User: The target is the transcription antitermination protein NusB, from Pseudomonadota.

Target sequence: MAKFVSEKIRKKSGARLAAVQAAYMAAFSGLSVDEVVEDFLKGEIGRYAIEEDGLSGEHLVELEEMDKPYFEKIVRGVHANKESLEKSLRLHLKDGSAYDHMNATMQALLLCAMYELAYTTDVDAKIIIQEYVDLAYAFFMKNEPKMINALLDQIAKDVRI

Starting minibinder: SLLELLEKIEKVAGIQDKMSMELIRQLIEAGKIKTAEQLEDVMVKSEPDSKEQIKSVVKSYLQ

Folding the sequences together gives this model.
């Protein structure tokens, strides 16, 4: 019972990782969202995560099976709502133009997190925020995860009243 | 090769985003990025603060 619930949560964590990668590719690679989703579902792209082994540092690890419907919902939801999600993100920044200077991975991460906070209301906002902050720690080496945590906390207060 | 160009861009521009570098490498290997110009376009959009450094490396590579 507990193991089954944990496995389901882990498959959604993998779906979020893949969705951030797919949102990145759809926005910046020149590929269509359909092509990106197909490549991910076939396992051709995005099969690895960055894992930190405390002593050995960071290395690539092949991803376990992900929750494919959850992945597709996030990726397509971000694509369909990109303009409104970006507008909302800019309003939560002290300087909305700061969004355009963010690296593309951070933009993709924030868009996926924003989508889930706004549209996946059956999942606790605290869970969503923690999942995307964990991804930020996997992606970035400096203070980006702390900034992302603060920003998502602010967004959740406005979106999840 | 495009992989060598990618590696040079990463070094010269000081890119620290490991996710984007691995994804772009996979796109090159899958044949989804085929030219130095396509790689430049992806990299400039991905790293807007490194635009001039990226363009310089690509220009040198094409000469």
């Amino acid at each position: 019972m507990a193991k089954f619930v944990s496995e389901k949560i882990r498959k959604k964590s993998g779906a979020r990782l893949a969705a951030v990668q797919a949102a990145y590719m759809a926005a910046f690679s020149g590929l269509s969202v359909d092509e990106v989703v197909e490549d991910f579902l076939k396992g051709e792209i995005g099969r690895y995560a960055i894992e930190e082994d405390g002593l050995s540092g960071e290395h690539l690890v092949e991803l376990e099976e992900m929750d494919k419907p959850y992945f597709e919902k996030i990726v397509r939801g971000v694509h369909a709502n990109k303009e409104s999600l970006e507008k909302s993100l800019r309003l939560h920044l002290k300087d909305g133009s700061a969004y355009d200077h963010m690296n593309a991975t951070m933009q993709a991460l924030l868009l996926c997190a924003m989508y889930e906070l706004a549209y996946t209301t059956d999942v606790d906002a605290k869970i969503i925020i923690q999942e995307y902050v964990d991804l930020a720690y996997a992606f970035f080496m400096k203070n980006e995860p702390k900034m992302i945590n603060a920003l998502l906390d602010q967004i959740a207060k406005d979106v999840r009243i | 090769s495009l992989l060598e160009l990618l590696e040079k861009i990463e070094k010269v521009a000081g890119i620290q985003d490991k996710m984007s570098m691995e994804l772009i490498r996979q796109l090159i290997e899958a044949g989804k990025i085929k030219t130095a110009e396509q790689l430049e376009d992806v990299m400039v959009k991905s790293e807007p603060d490194s635009k001039e450094q990226i363009k310089s490396v690509v220009k040198s590579y094409l000469q």

Reply: All structures here, and all judgements of whether binding rises, falls or holds, are computed rather than measured.

User: Are the binder swaps K18P, I24D and S46A together likely to hurt the interaction?

Reply: No, they should help greatly, and this becomes the current lead. Binder D24 hydrogen-bonds to target Y24, which isoleucine only grazed. A46 gives up serine's hydrogen bonds to target Y24 and A104, but packs against Y24 and F28. P18 loses lysine's salt bridge to target E58 while still touching it and I50. No single swap can take the credit.

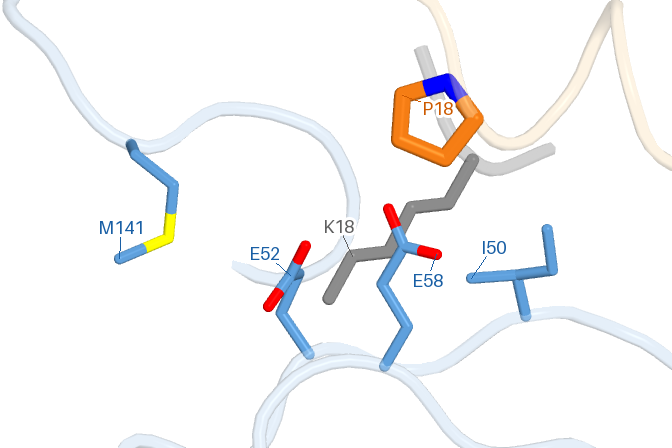
K18P near target I50, E58 and M141, with the old side chain gray, the new one orange and target residues blue. These views use one predicted model apiece and draw its polar contacts as dashes; the text goes by what most predictions agree on, which may be fewer bonds.

User: Consider E47Y. Does it raise, lower or preserve binding?

Reply: It sharply lowers predicted binding. Either side chain in this loop only brushes target N103, but binder D17 loses its hydrogen bond to target T105, and binder M19 leaves target V20 and Y24. The cost seems indirect.

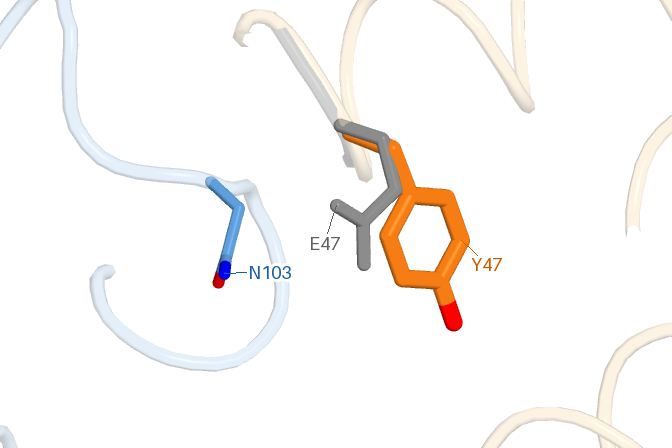
E47Y beside target N103, with the old binder laid onto the new pose.

User: How would you characterise the impact of M19E on the bound state?

Reply: The modelled complex is strongly destabilised, with no reliable pose. In the current lead, this helix 2 methionine nestles among target V20, Q21, Y24, T105 and F139. Burying a charge in that largely nonpolar pocket is probably costly.

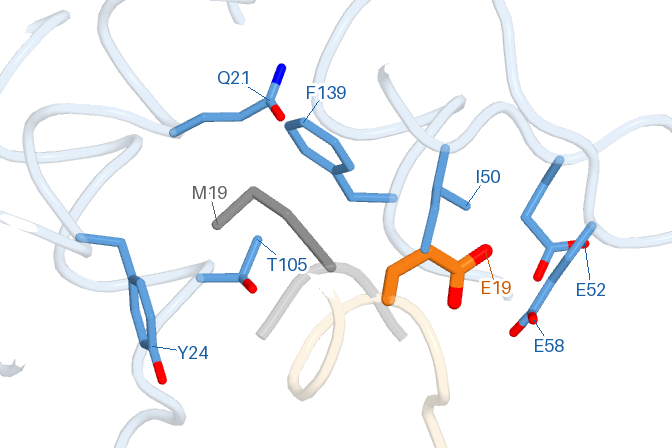
M19E laid onto the earlier pose, near target Q21, Y24, T105 and F139.

User: Would P18N, A30R and V42I weaken the interaction?

Reply: Yes, they likely do. Binder N18 trades packing on target I50 and E58 for hydrogen bonds to the backbone of A138 and F139. R30 adds one to target E44's backbone, and I42 keeps valine's partners, target F28 and S29. The added bonds bring no net gain, and the contacts don't reveal which swap is responsible.

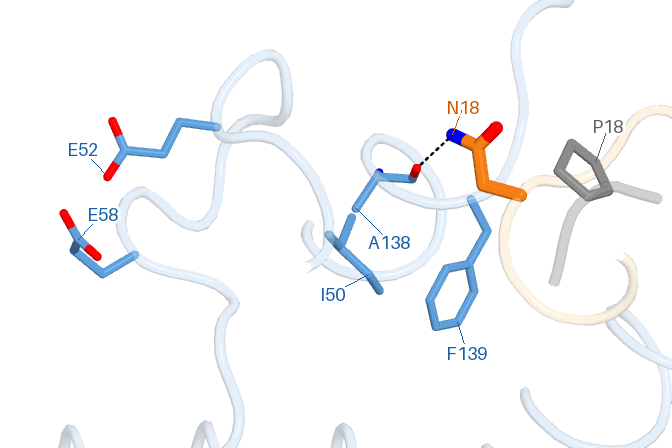
P18N among target I50, E58, A138 and F139.

User: Take M19T, V42I and D49T. Does binding rise, fall or hold?

Reply: It is predicted to fall steeply, leaving no trustworthy pose. Threonine may be too short for methionine's pocket, and binder D49's hydrogen bond to target H101 is also at stake. Their effects can't be separated.

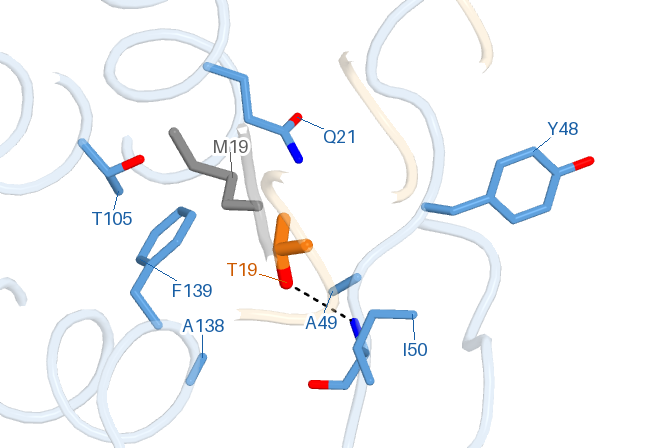
M19T with target Q21, I50, T105 and F139.

User: What does M19L do to the bound state?

Reply: It destabilises it in the prediction. Leucine keeps target T105 and F139 and picks up I50, but loses V20, Q21 and Y24. Being hydrophobic is apparently not enough: methionine's long, unbranched chain seems to reach further across the pocket.

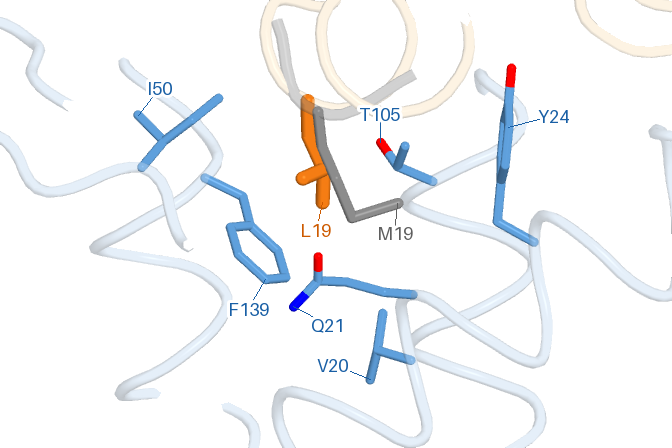
M19L among target V20, Q21, Y24, I50, T105 and F139.

User: Are D24E, L27P and E47L likely to hurt?

Reply: Yes, badly, and no dependable pose is predicted. The swaps alter the aspartate bonded to target Y24 and the leucine resting on target M25 and S29. Proline within helix 2 could also break the helix, though this trial doesn't isolate it.

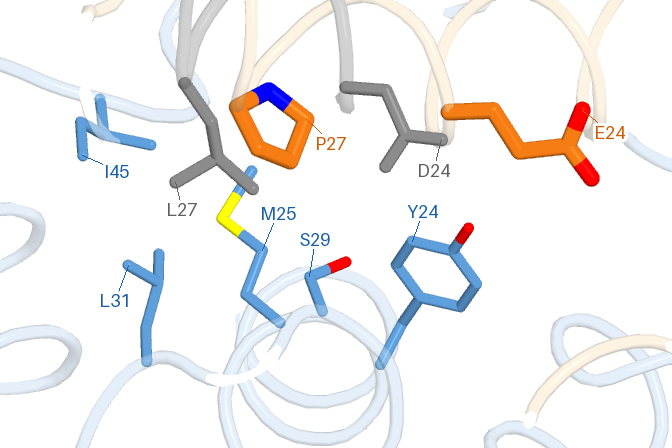
L27P and D24E near target Y24, M25 and S29.

User: Consider S20A. Does it raise, lower or preserve binding?

Reply: It raises predicted binding and joins the current lead. Both side chains pack on target Y24, while binder P18 and E22 let go of target I50 and L60. The contacts don't explain the gain, but alanine favors helices and may suit the aromatic ring better than a hydroxyl does.

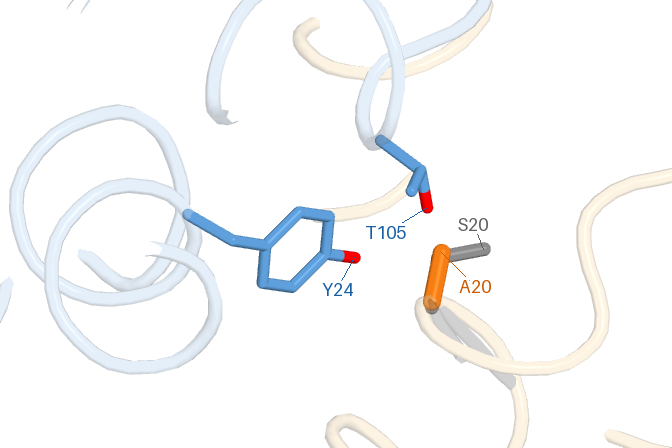
S20A beside target Y24 and T105.

User: How do Q16K, P18V and D24P affect the bound state?

Reply: They are expected to destabilise it greatly. Binder residue 16 loses its backbone hydrogen bond to target N103, and P24 cannot keep aspartate's bond to target Y24. Binder D17 also loses its bonds to the backbone of target A104 and T105. V18's new contact with target E58 evidently doesn't compensate.

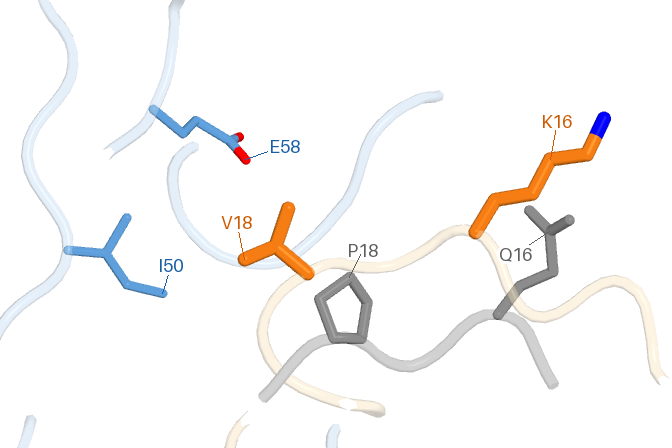
P18V and Q16K, with target I50 and E58.

User: Would A30R, A46I and D49N harm the interaction?

Reply: Yes, the predicted harm is large. Binder R30 again reaches target E44's backbone, but N49 loses aspartate's hydrogen bond to target H101. I46 still meets target Y24 and F28, while binder V42 leaves F28, possibly crowded out by the larger neighbor.

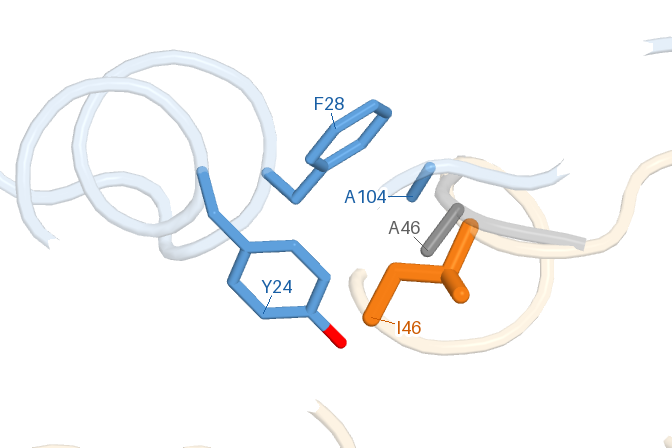
A46I against target Y24, F28 and A104.

User: Consider E47Y on the current lead, which carries A20. Which way does binding go?

Reply: Down, by the prediction. Glutamate only grazed target N103, and tyrosine now packs on target A104, but binder Q16 loses its backbone bond to N103. As before, the ring may unsettle the binder loop holding Q16 and D17.

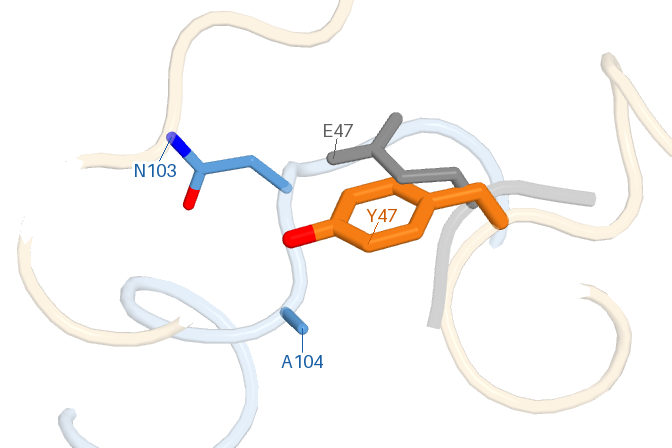
E47Y near target N103 and A104.

User: And the impact of M19E on the bound state of this lead?

Reply: The modelled complex is strongly destabilised, and the binder shifts. Glutamate loses methionine's contacts with target V20, Q21 and Y24, and hydrogen-bonds to target M141's backbone, close to the like-charged E144. Binder Q16 and D17 lose target N103. The pocket again appears to reject a charge.

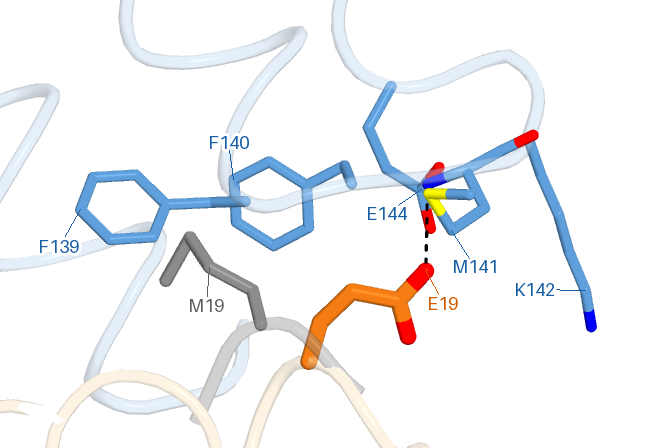
M19E near target F139, M141 and E144, with the old binder laid onto the new pose.

User: Is E29K likely to hurt the interaction?

Reply: No, it probably stays about the same, and the current lead stands. Neither side chain at this helix 2 position steadily touches the target, which may be why reversing the charge matters little.

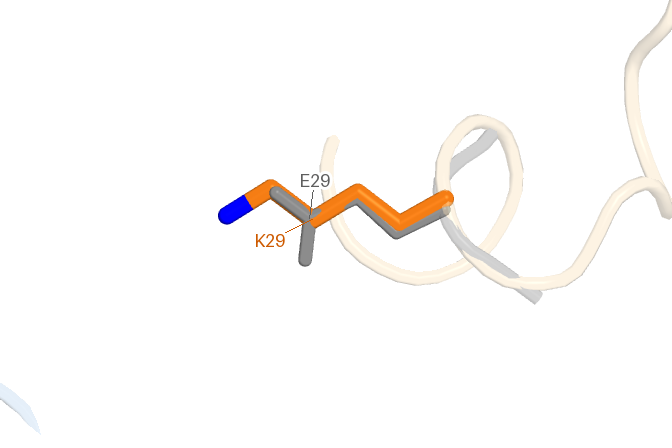
E29K, with no target residue close enough to draw.

User: Does S50N raise, lower or preserve binding?

Reply: It roughly preserves predicted binding and is not carried forward. This binder loop position makes no lasting target contact with either small polar residue.

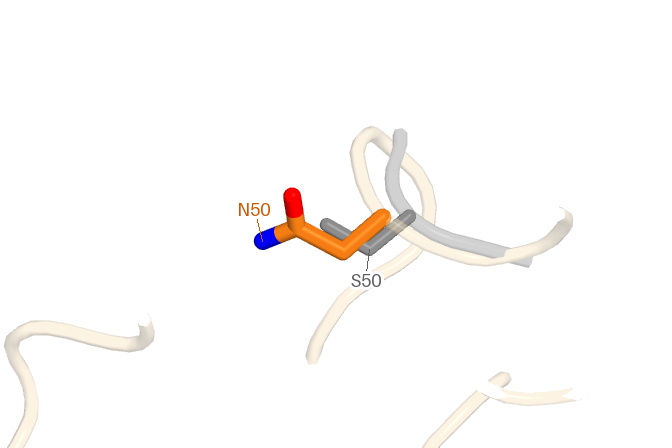
S50N, with no target residue within drawing range.

User: How would you characterise the effect of A20M, D24I and V42I on the bound state?

Reply: It is heavily destabilised in the prediction, with no credible pose. D24I removes the hydrogen bond to target Y24, while the other swaps add bulk against target Y24, F28 and S29. Crowding is plausible but not isolated.

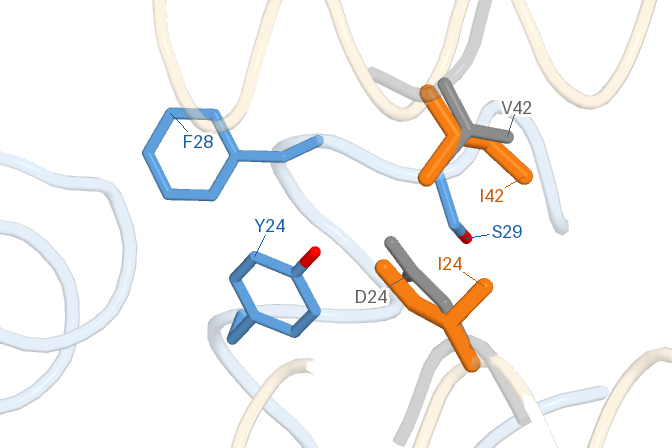
V42I and D24I near target Y24, F28 and S29.

User: Would E22D, R25E and K32Y weaken the interaction?

Reply: Yes, likely by a lot, and no pose is predicted with confidence. Binder E22 and R25 have no steady target partners, whereas K32 lies on target L31 and forms salt bridges with E35 and D39. Losing that charge is the obvious suspect, although the other swaps could disturb helix 2.

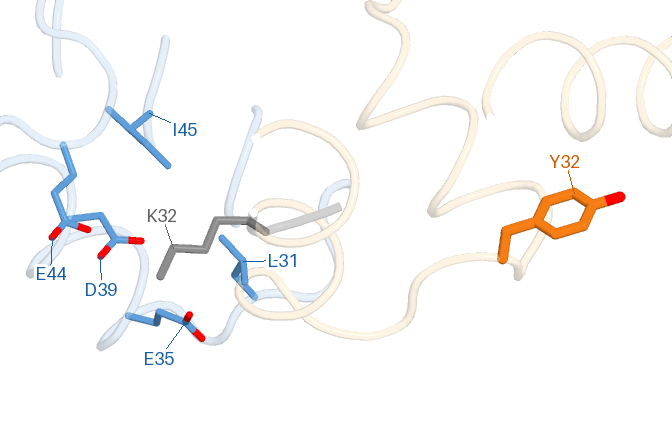
K32Y laid onto the earlier pose, near target L31, E35 and D39.

User: Consider L27I. Does binding rise, fall or hold?

Reply: It falls sharply in the prediction. Isoleucine still packs on target M25, but the pose shifts, binder Q16 and D17 lose target N103, and D17 loses its bond to target A104. Branching next to the backbone may change how helix 2 seats itself.

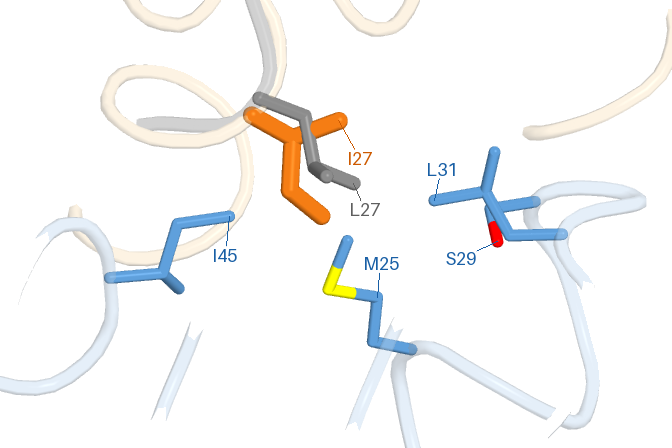
L27I near target M25, S29, L31 and I45.

User: What do A20I, K32E and E47K do to the bound state?

Reply: They are predicted to destabilise it severely, leaving no reliable pose. Binder E32 would face the acidic target E35 and D39 that lysine paired with, and I20 adds bulk against target Y24. Residue 47 had little contact to lose. Repulsion and crowding may both contribute.

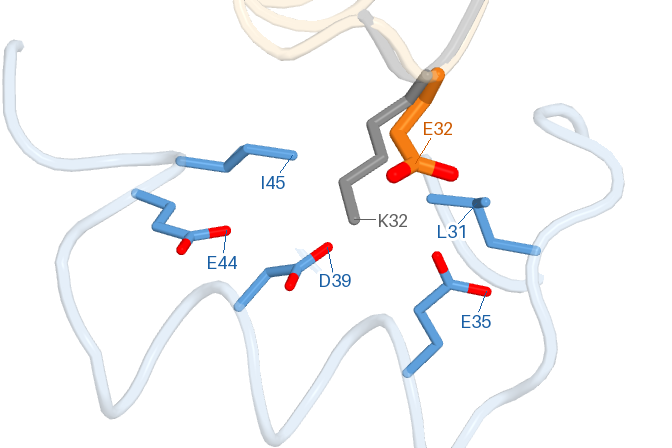
K32E laid onto the earlier pose, near target L31, E35 and D39.

User: Which design comes out best, and what does this target want?

Reply: The best carries K18P, S20A, I24D and S46A, and is predicted to bind far better than the start, with a confidently modelled interface.

Final sequence: SLLELLEKIEKVAGIQDPMAMELDRQLIEAGKIKTAEQLEDVMVKAEPDSKEQIKSVVKSYLQ

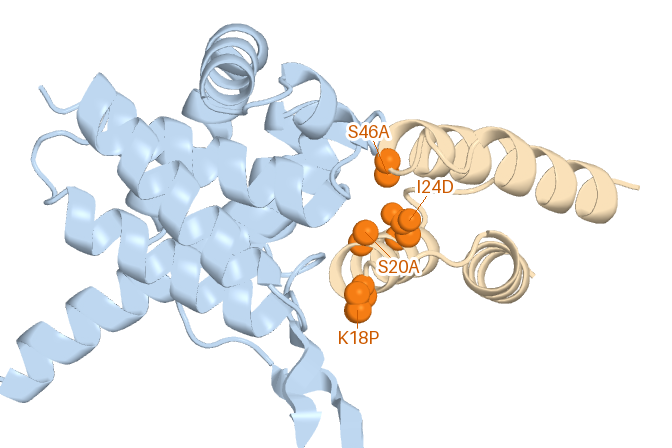
The whole final complex, with the target pale blue, the binder pale orange and the changed side chains as orange spheres.

The predictions favor a nonpolar core on the binder: methionine at 19 in the target pocket around Y24, T105 and F139, leucines at 23 and 27 on target M25, and alanine at 20 against target Y24. Small A46 and V42 cover target F28, though they are only varied alongside other swaps.

Around that core, they favor keeping the binder's polar anchors: Q16 and D17 on target N103 to T105, D24 on target Y24, D49 on target H101, and a positive K32 facing target E35 and D39. Support for these comes from contacts and combined swaps. Binder positions 29 and 50 tolerate the changes tried.

The predictions argue against glutamate or leucine at binder position 19, isoleucine at 27 and tyrosine at 47. Less certainly, they discourage bulk at 20 and 46, proline at 24 or 27, and losing the positive charge at 32.